Biochemist: The target is a DNA alkylation repair protein from an unclassified Bacteroidota bacterium.

Target sequence: MTKVIKIISWFNENKNEENIKGMQRFGIKTDKTFGIKIPILRNFAKTIGKNTELARKLWQTDYHEAQILAVFITKPNELTEADLDLWVNDFNSWDICDQACMNIFDKTPFAEKKIFEWALREEEYVRRAAFAIIASIAVHDKKASNEKFIVSSQKCREKMEHG

Starting minibinder: MSKKELEEVKEALFEAMIEILEAIRKIRKKLDEDDLFIVISAVVSFGDSVLDALKKGDAKETIKTIKKELKKMKKFLKDLEKEHEE

The predicted pose of the binder on its target:
């Protein structure tokens, strides 16, 4: 039995029908969900440990909890730019968007570039991701984010001077 | 909208986004997890307003909207900070 199959089995054993009803009231799509609460998924992720290849496989299952778990077990430094673009286009709810932005996207070297690429997209959750990353960087990342944004600000000024 | 006009809008937006980041950083020690969620929603609303203006195709009006919404964002963040002084 593959690790993915074992994890889906664990989701079935921990299914929470009452929470699925609550998720529907907050506008979260539930057709591929088990209703497992975030703190339970976070604790489960600790038992699995970081494993980005497993995260990619879990993401592809399209189950809500699998995508949340994928976020929790991803090493941000192992994500490619293509990973960010693939995952952002799969977002269908605000909670997975915000979790991915707050836990992994904001920590990649692509975060700043993606903010500016995504900020004017028409796709609701792609645009949300740009602004969720900004907020997360501002709250969580102190001196390192300042240096990243200093480079971006200089790049903008250089374009204005040459453009 | 011309390619040059679109670049001017993007640069104004880029500068506004940097100012929003700096404004959030100034108050971040007073923010809890619920506040972060509220801040994300507010910044998303800023982005929606800019997109709506951009769809109308007038670069100068879009830049005016960016500046107006930036001022509203800074006031929102200042007010949020004051709620935590109690």
């Amino acid at each position: 039995m593959t690790k993915v199959i074992k994890i889906i089995s664990w989701f079935n054993e921990n299914k929470n029908e009452e929470n699925i009803k609550g998720m529907q009231r907050f506008g979260i799509k539930t057709d591929k969900t088990f209703g497992i609460k975030i703190p339970i998924l976070r604790n489960f992720a600790k038992t699995i440990g970081k494993n980005t290849e497993l995260a990619r496989k879990l993401w592809q299952t399209d189950y809500h909890e699998a995508q949340i778990l994928a976020v929790f077990i991803t090493k941000p430094n192992e994500l490619t730019e293509a990973d960010l673009d693939l995952w952002v286009n799969d977002f269908n709810s605000w909670d997975i968007c915000d979790q991915a932005c707050m836990n992994i996207f904001d920590k990649t070297p692509f975060a700043e570039k993606k903010i500016f690429e995504w900020a004017l997209r028409e796709e609701e959750y792609v645009r949300r991701a740009a602004f969720a990353i900004i907020a997360s960087i501002a709250v969580h990342d102190k001196k390192a984010s300042n240096e990243k944004f200093i480079v971006s600000s200089q790049k903008c000024r250089e374009k204005m001077e040459h453009g | 909208m011309s390619k040059k006009e679109l670049e001017e809008v993007k640069e104004a937006l880029f500068e506004a986004m940097i100012e929003i980041l700096e404004a959030i950083r100034k108050i971040r020690k007073k923010l809890d997890e619920d506040d972060l969620f509220i801040v994300i929603s507010a910044v998303v609303s800023f982005g929606d307003s800019v997109l709506d203006a951009l769809k109308k195709g007038d670069a100068k009006e879009t830049i005016k909207t960016i500046k107006k919404e930036l001022k509203k964002m800074k006031k929102f963040l200042k007010d949020l900070e004051k709620e935590h002084e109690e």

Structural biologist: Every structure here is computed rather than measured, as is every verdict on whether a mutation strengthens, weakens or preserves binding.

Biochemist: The first round is R28A. Arg28, in the binder's first helix, rests against the target's Val139. Does the mutation leave predicted affinity intact?

Structural biologist: Predicted affinity actually increases, so R28A is carried forward. Ala28 only grazes the target's Ala138, Val139 and Lys142, while the binder's Lys10 and Glu11 pick up the target's Met160 and Arg157. Removing a long, positive side chain near Lys142 may let the helix settle better.

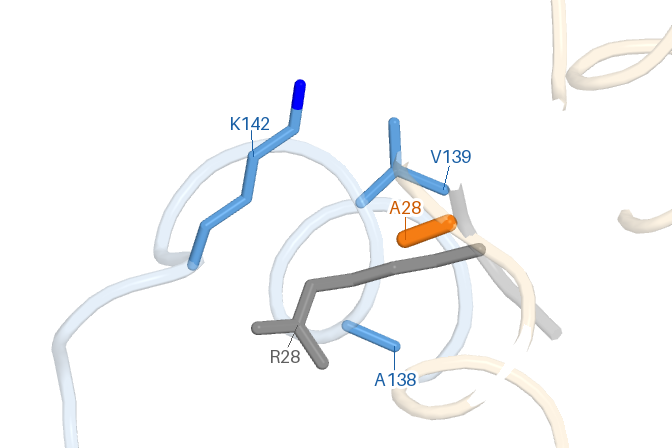
R28A beside the target's Ala138, Val139 and Lys142, with the old side chain gray, the new one orange and target residues blue. In every panel, a dashed line is a polar contact in that particular model; a bond that most other predictions lack is treated as absent in the text.

Biochemist: Next is V43A, in the second helix, where Val43 touches the target's Phe131. Does modelled binding survive intact?

Structural biologist: Yes, and it improves, so V43A stays too. Ala43 still meets Phe131. Elsewhere, the binder's Phe37 gains the target's Trp94, while its Lys10 and Leu36 lose Leu120 and Val139. Perhaps a methyl group fits the ring more comfortably than branched valine.

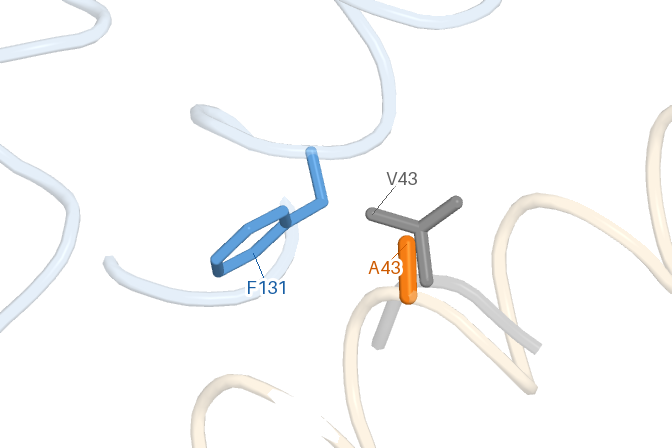
V43A and the target's Phe131.

Biochemist: Glu11, in the first helix, now lightly brushes the target's Arg157. Do the predictions favour E11L or disfavour it?

Structural biologist: Neither, it seems. Leu11 reaches the target's Met160, but this greasy contact brings no clear benefit, and Glu11 stays.

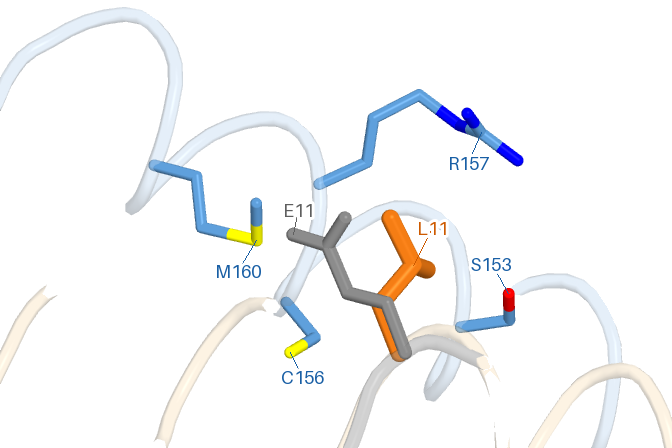
E11L with the target's Ser153, Cys156, Arg157 and Met160.

Biochemist: Phe37, in the second helix, lies against the target's Trp94, Asp98 and Met102. Is the F37Y variant expected to bind worse?

Structural biologist: No, about equally. Tyr37 keeps Asp98 and Met102 and hydrogen-bonds to the target's Gln99, but loses Trp94. The gain and loss may cancel, and the mutation is not kept.

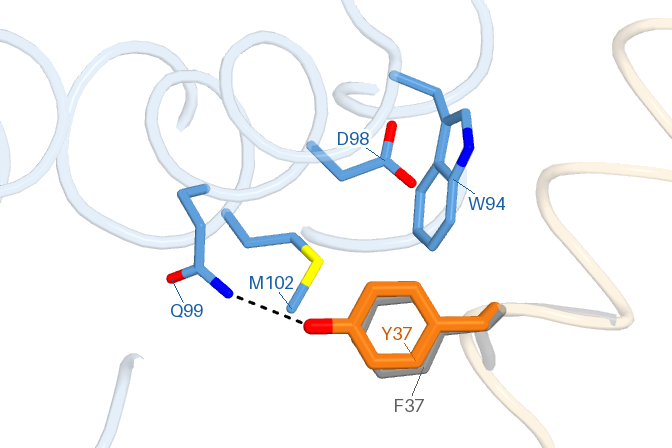
F37Y among the target's Trp94, Asp98, Gln99 and Met102.

Biochemist: A turn along, Ile40 nestles against the target's Met102, Ala132 and Ala135. Does I40E leave computed affinity intact?

Structural biologist: No, it drops sharply, and Ile40 stays. Glu40 forms a salt bridge with the target's Arg128, but loses Ala135 and sits near the negative Asp98. The bridge probably cannot repay that repulsion and the cost of stripping water from a charge in a hydrophobic patch.

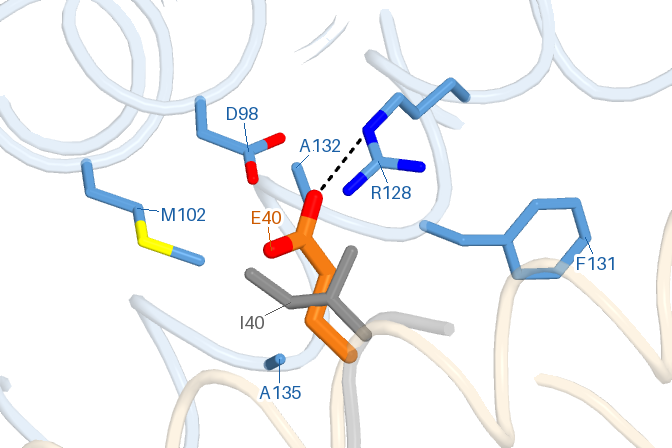
I40E with the target's Asp98, Met102, Arg128, Phe131, Ala132 and Ala135.

Biochemist: E11R reverses the charge of the glutamate that skims the target's Arg157. Does predicted binding survive?

Structural biologist: Yes, intact, though with no gain to carry forward. Arg11 puts a like charge near Arg157, apparently at little cost, perhaps because water screens these flexible side chains.

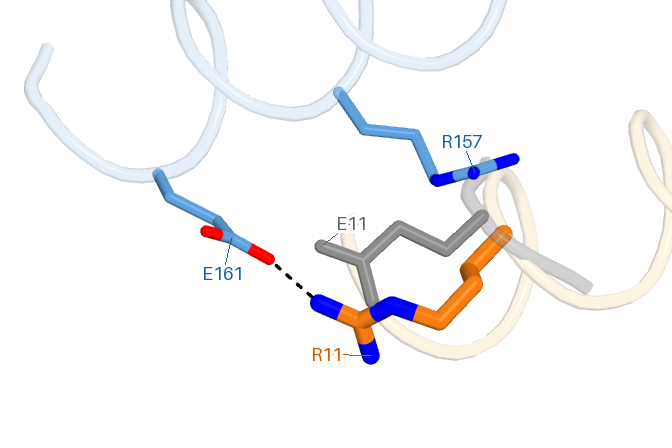
E11R near the target's Arg157 and Glu161.

Biochemist: E11D instead shortens that glutamate beside Arg157 and keeps it negative. Is that favoured or disfavoured in the model?

Structural biologist: Neither, so Glu11 remains. Asp11 makes a salt bridge with Arg157, yet attraction seems to matter as little here as repulsion does.

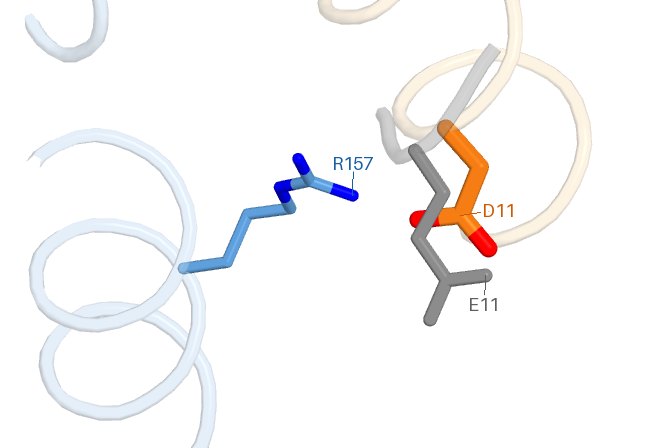
E11D and the target's Arg157.

Biochemist: Ile18, in the first helix, leans on the target's Phe149 and Ile150. Is the I18A variant predicted to bind worse?

Structural biologist: No, much the same, and it is set aside. Ala18 has no consistent contact with the target, which suggests that the isoleucine's packing contributes little.

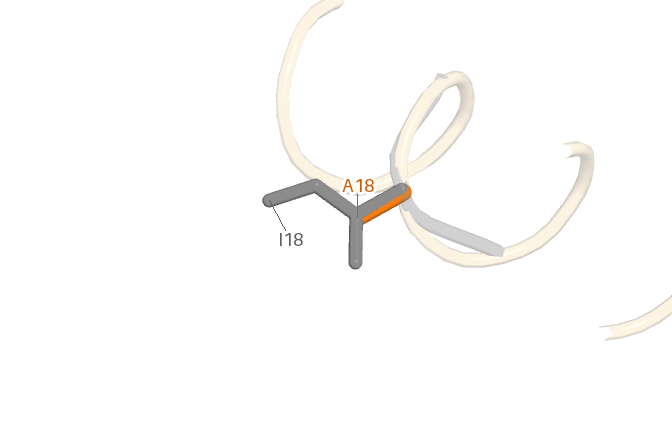
I18A, with the old binder overlaid on the new pose and no target residue near enough to draw.

Biochemist: Phe14, on the same helix, contacts the target's Phe116. Does F14M leave the expected affinity intact?

Structural biologist: Yes, though no better, so Phe14 stays. Met14 holds Phe116 and adds the target's Ser153, while the binder's Val50 and Leu51 reach the target's Leu120. A flexible hydrophobic chain can apparently stand in for the ring.

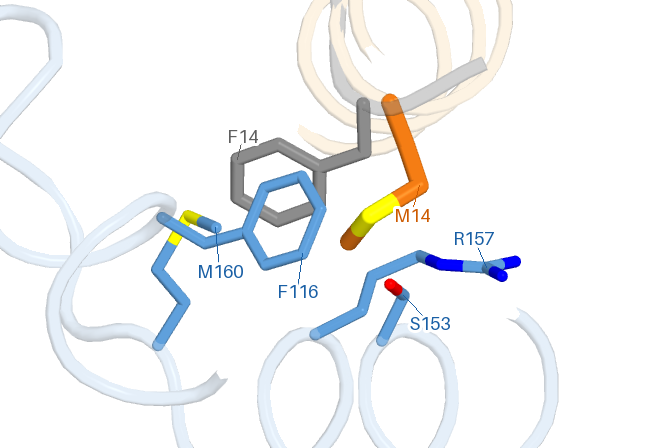
F14M with the target's Phe116, Ser153, Arg157 and Met160.

Biochemist: Ser41, in the second helix, only just reaches the target's Arg128. Does modelled binding come through S41Q intact?

Structural biologist: It does, essentially unchanged, and Ser41 remains. Gln41 hydrogen-bonds to Arg128, and the binder's Arg25 gains the target's Asn146. The new bond may merely replace bonds to water.

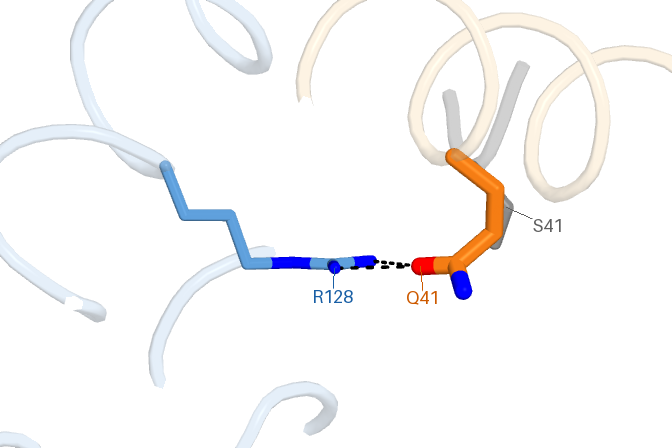
S41Q and the target's Arg128.

Biochemist: What about E11K, replacing the glutamate that grazes Arg157? Do the predictions favour it or not?

Structural biologist: They are indifferent, and it is not adopted. Lys11 lies along the target's Arg157 and forms a salt bridge with its Glu161. With leucine, arginine, aspartate and lysine all faring like glutamate, this position looks peripheral.

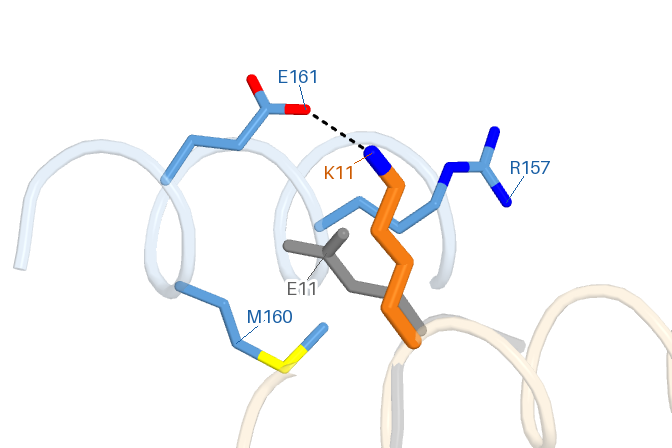
E11K with the target's Arg157, Met160 and Glu161.

Biochemist: Leu36, in the second helix, sits against the target's Met102 and Ala135. Is the L36Y variant expected to bind worse?

Structural biologist: Yes, worse, so Leu36 stays. Tyr36 keeps Met102 but trades Ala135 for the target's Val139. The rigid ring is probably too bulky to tuck in where leucine does.

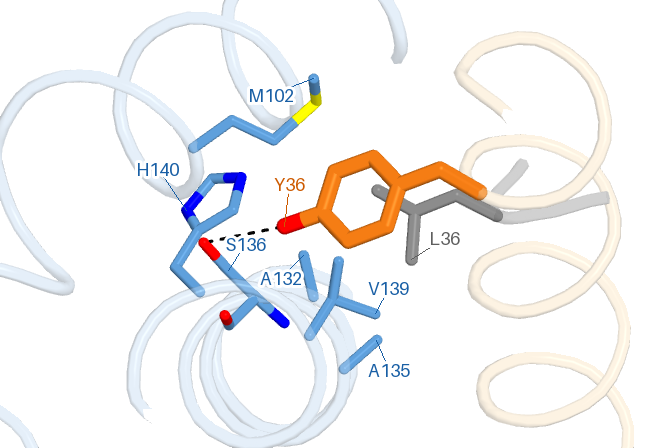
L36Y among the target's Met102, Ala132, Ala135, Ser136, Val139 and His140.

Biochemist: Further down that helix, Leu51 touches the target's Arg127. Does L51Y leave predicted affinity intact?

Structural biologist: It actually raises it, and L51Y joins R28A and V43A in the best design so far. Tyr51 spans the target's Leu120, Glu122 and Arg127. A broad ring with a polar tip plausibly suits this partly greasy, partly charged surface.

Shifts elsewhere may contribute too. The binder's Lys10, Phe14 and Leu36 gain the target's Leu120, Cys156 and Val139, respectively, while its Phe37 and Lys55 lose Trp94 and Glu122.

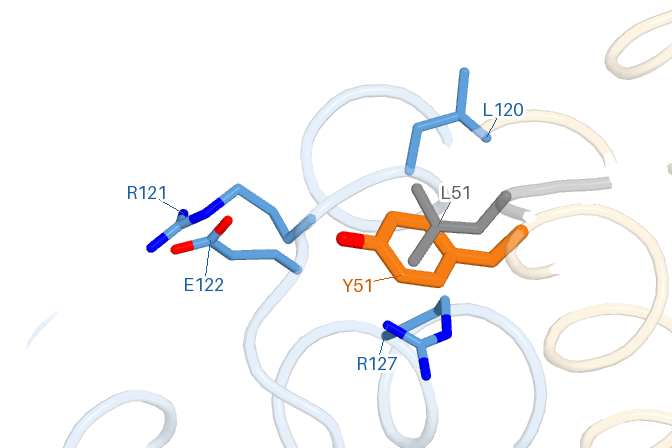
L51Y with the target's Leu120, Arg121, Glu122 and Arg127.

Biochemist: Phe46, also in the second helix, meets the target's Phe131. Does computed binding survive F46Q?

Structural biologist: It weakens, and Phe46 stays. Gln46 has no lasting hold on the target. The binder's Arg25 gains the target's Ala138, but its Lys10, Phe14 and Met17 lose Leu120, Cys156 and Phe116. The aromatic ring may therefore both cover Phe131 and brace the first helix.

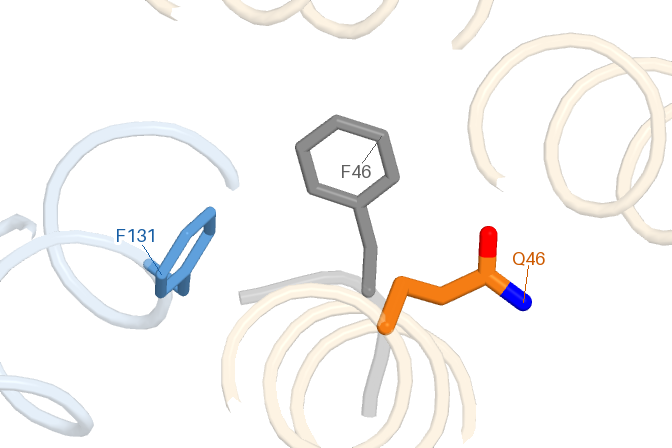
F46Q and the target's Phe131.

Biochemist: I18E puts a charge where isoleucine touches the target's Phe149 and Ile150. Do the predictions favour or disfavour it?

Structural biologist: Neither, it seems, so Ile18 remains. Glu18 keeps Phe149 and loses Ile150, adding a hydrogen bond to the target's Ser153 and a salt bridge with its Arg157. Since alanine also fares about the same, the position seems simply tolerant.

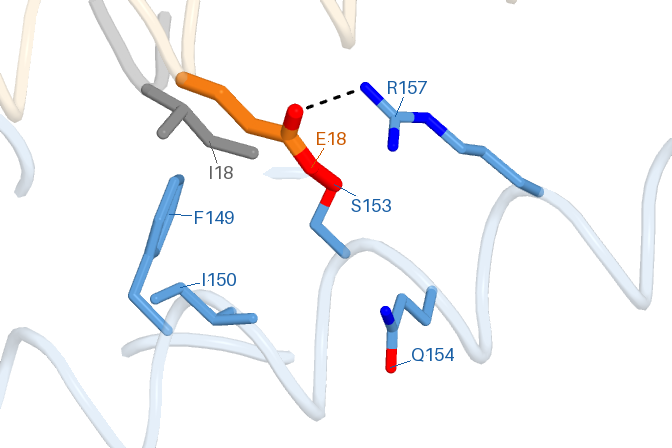
I18E with the target's Phe149, Ile150, Ser153, Gln154 and Arg157.

Biochemist: Which design comes out best overall?

Structural biologist: R28A+V43A+L51Y. It is predicted to bind far better than the starting design, and its interface is modelled with confidence.

Final sequence: MSKKELEEVKEALFEAMIEILEAIRKIAKKLDEDDLFIVISAAVSFGDSVYDALKKGDAKETIKTIKKELKKMKKFLKDLEKEHEE

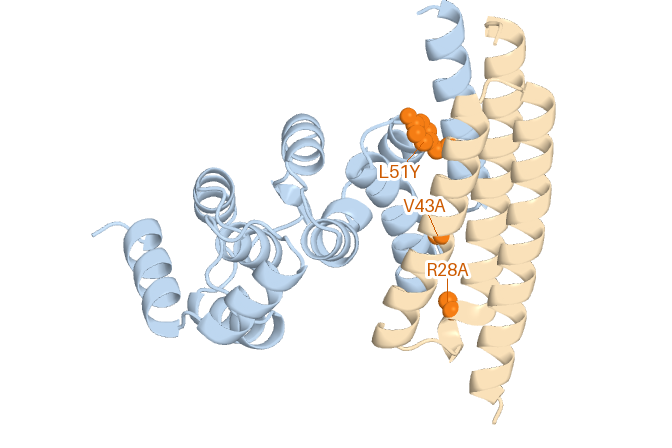
The whole final complex, with the target pale blue, the binder pale orange and side chains that differ from the start as orange spheres.

Biochemist: So what does this target want from a binder?

Structural biologist: The predictions favour a well-fitted hydrophobic face. The clearest supports are the binder's Leu36 and Ile40, around the target's Met102, Ala132 and Ala135, and its Phe46, against Phe131. The binder's Met17 and Leu21 also make hydrophobic contacts and its Asp48 pairs with the target's Arg127, but those positions are untested.

They favour small side chains at binder positions 28 and 43, and tyrosine at 51, across the target's Leu120, Glu122 and Arg127. Position 14 accepts phenylalanine or methionine, and 37 either phenylalanine or tyrosine. Positions 11, 18 and 41 tolerate every substitution tried, and new salt bridges or hydrogen bonds there bring no clear gain.

They disfavour a bulky ring at 36, a polar replacement for the ring at 46 and, most strongly, a negative charge at 40, beside the target's Asp98.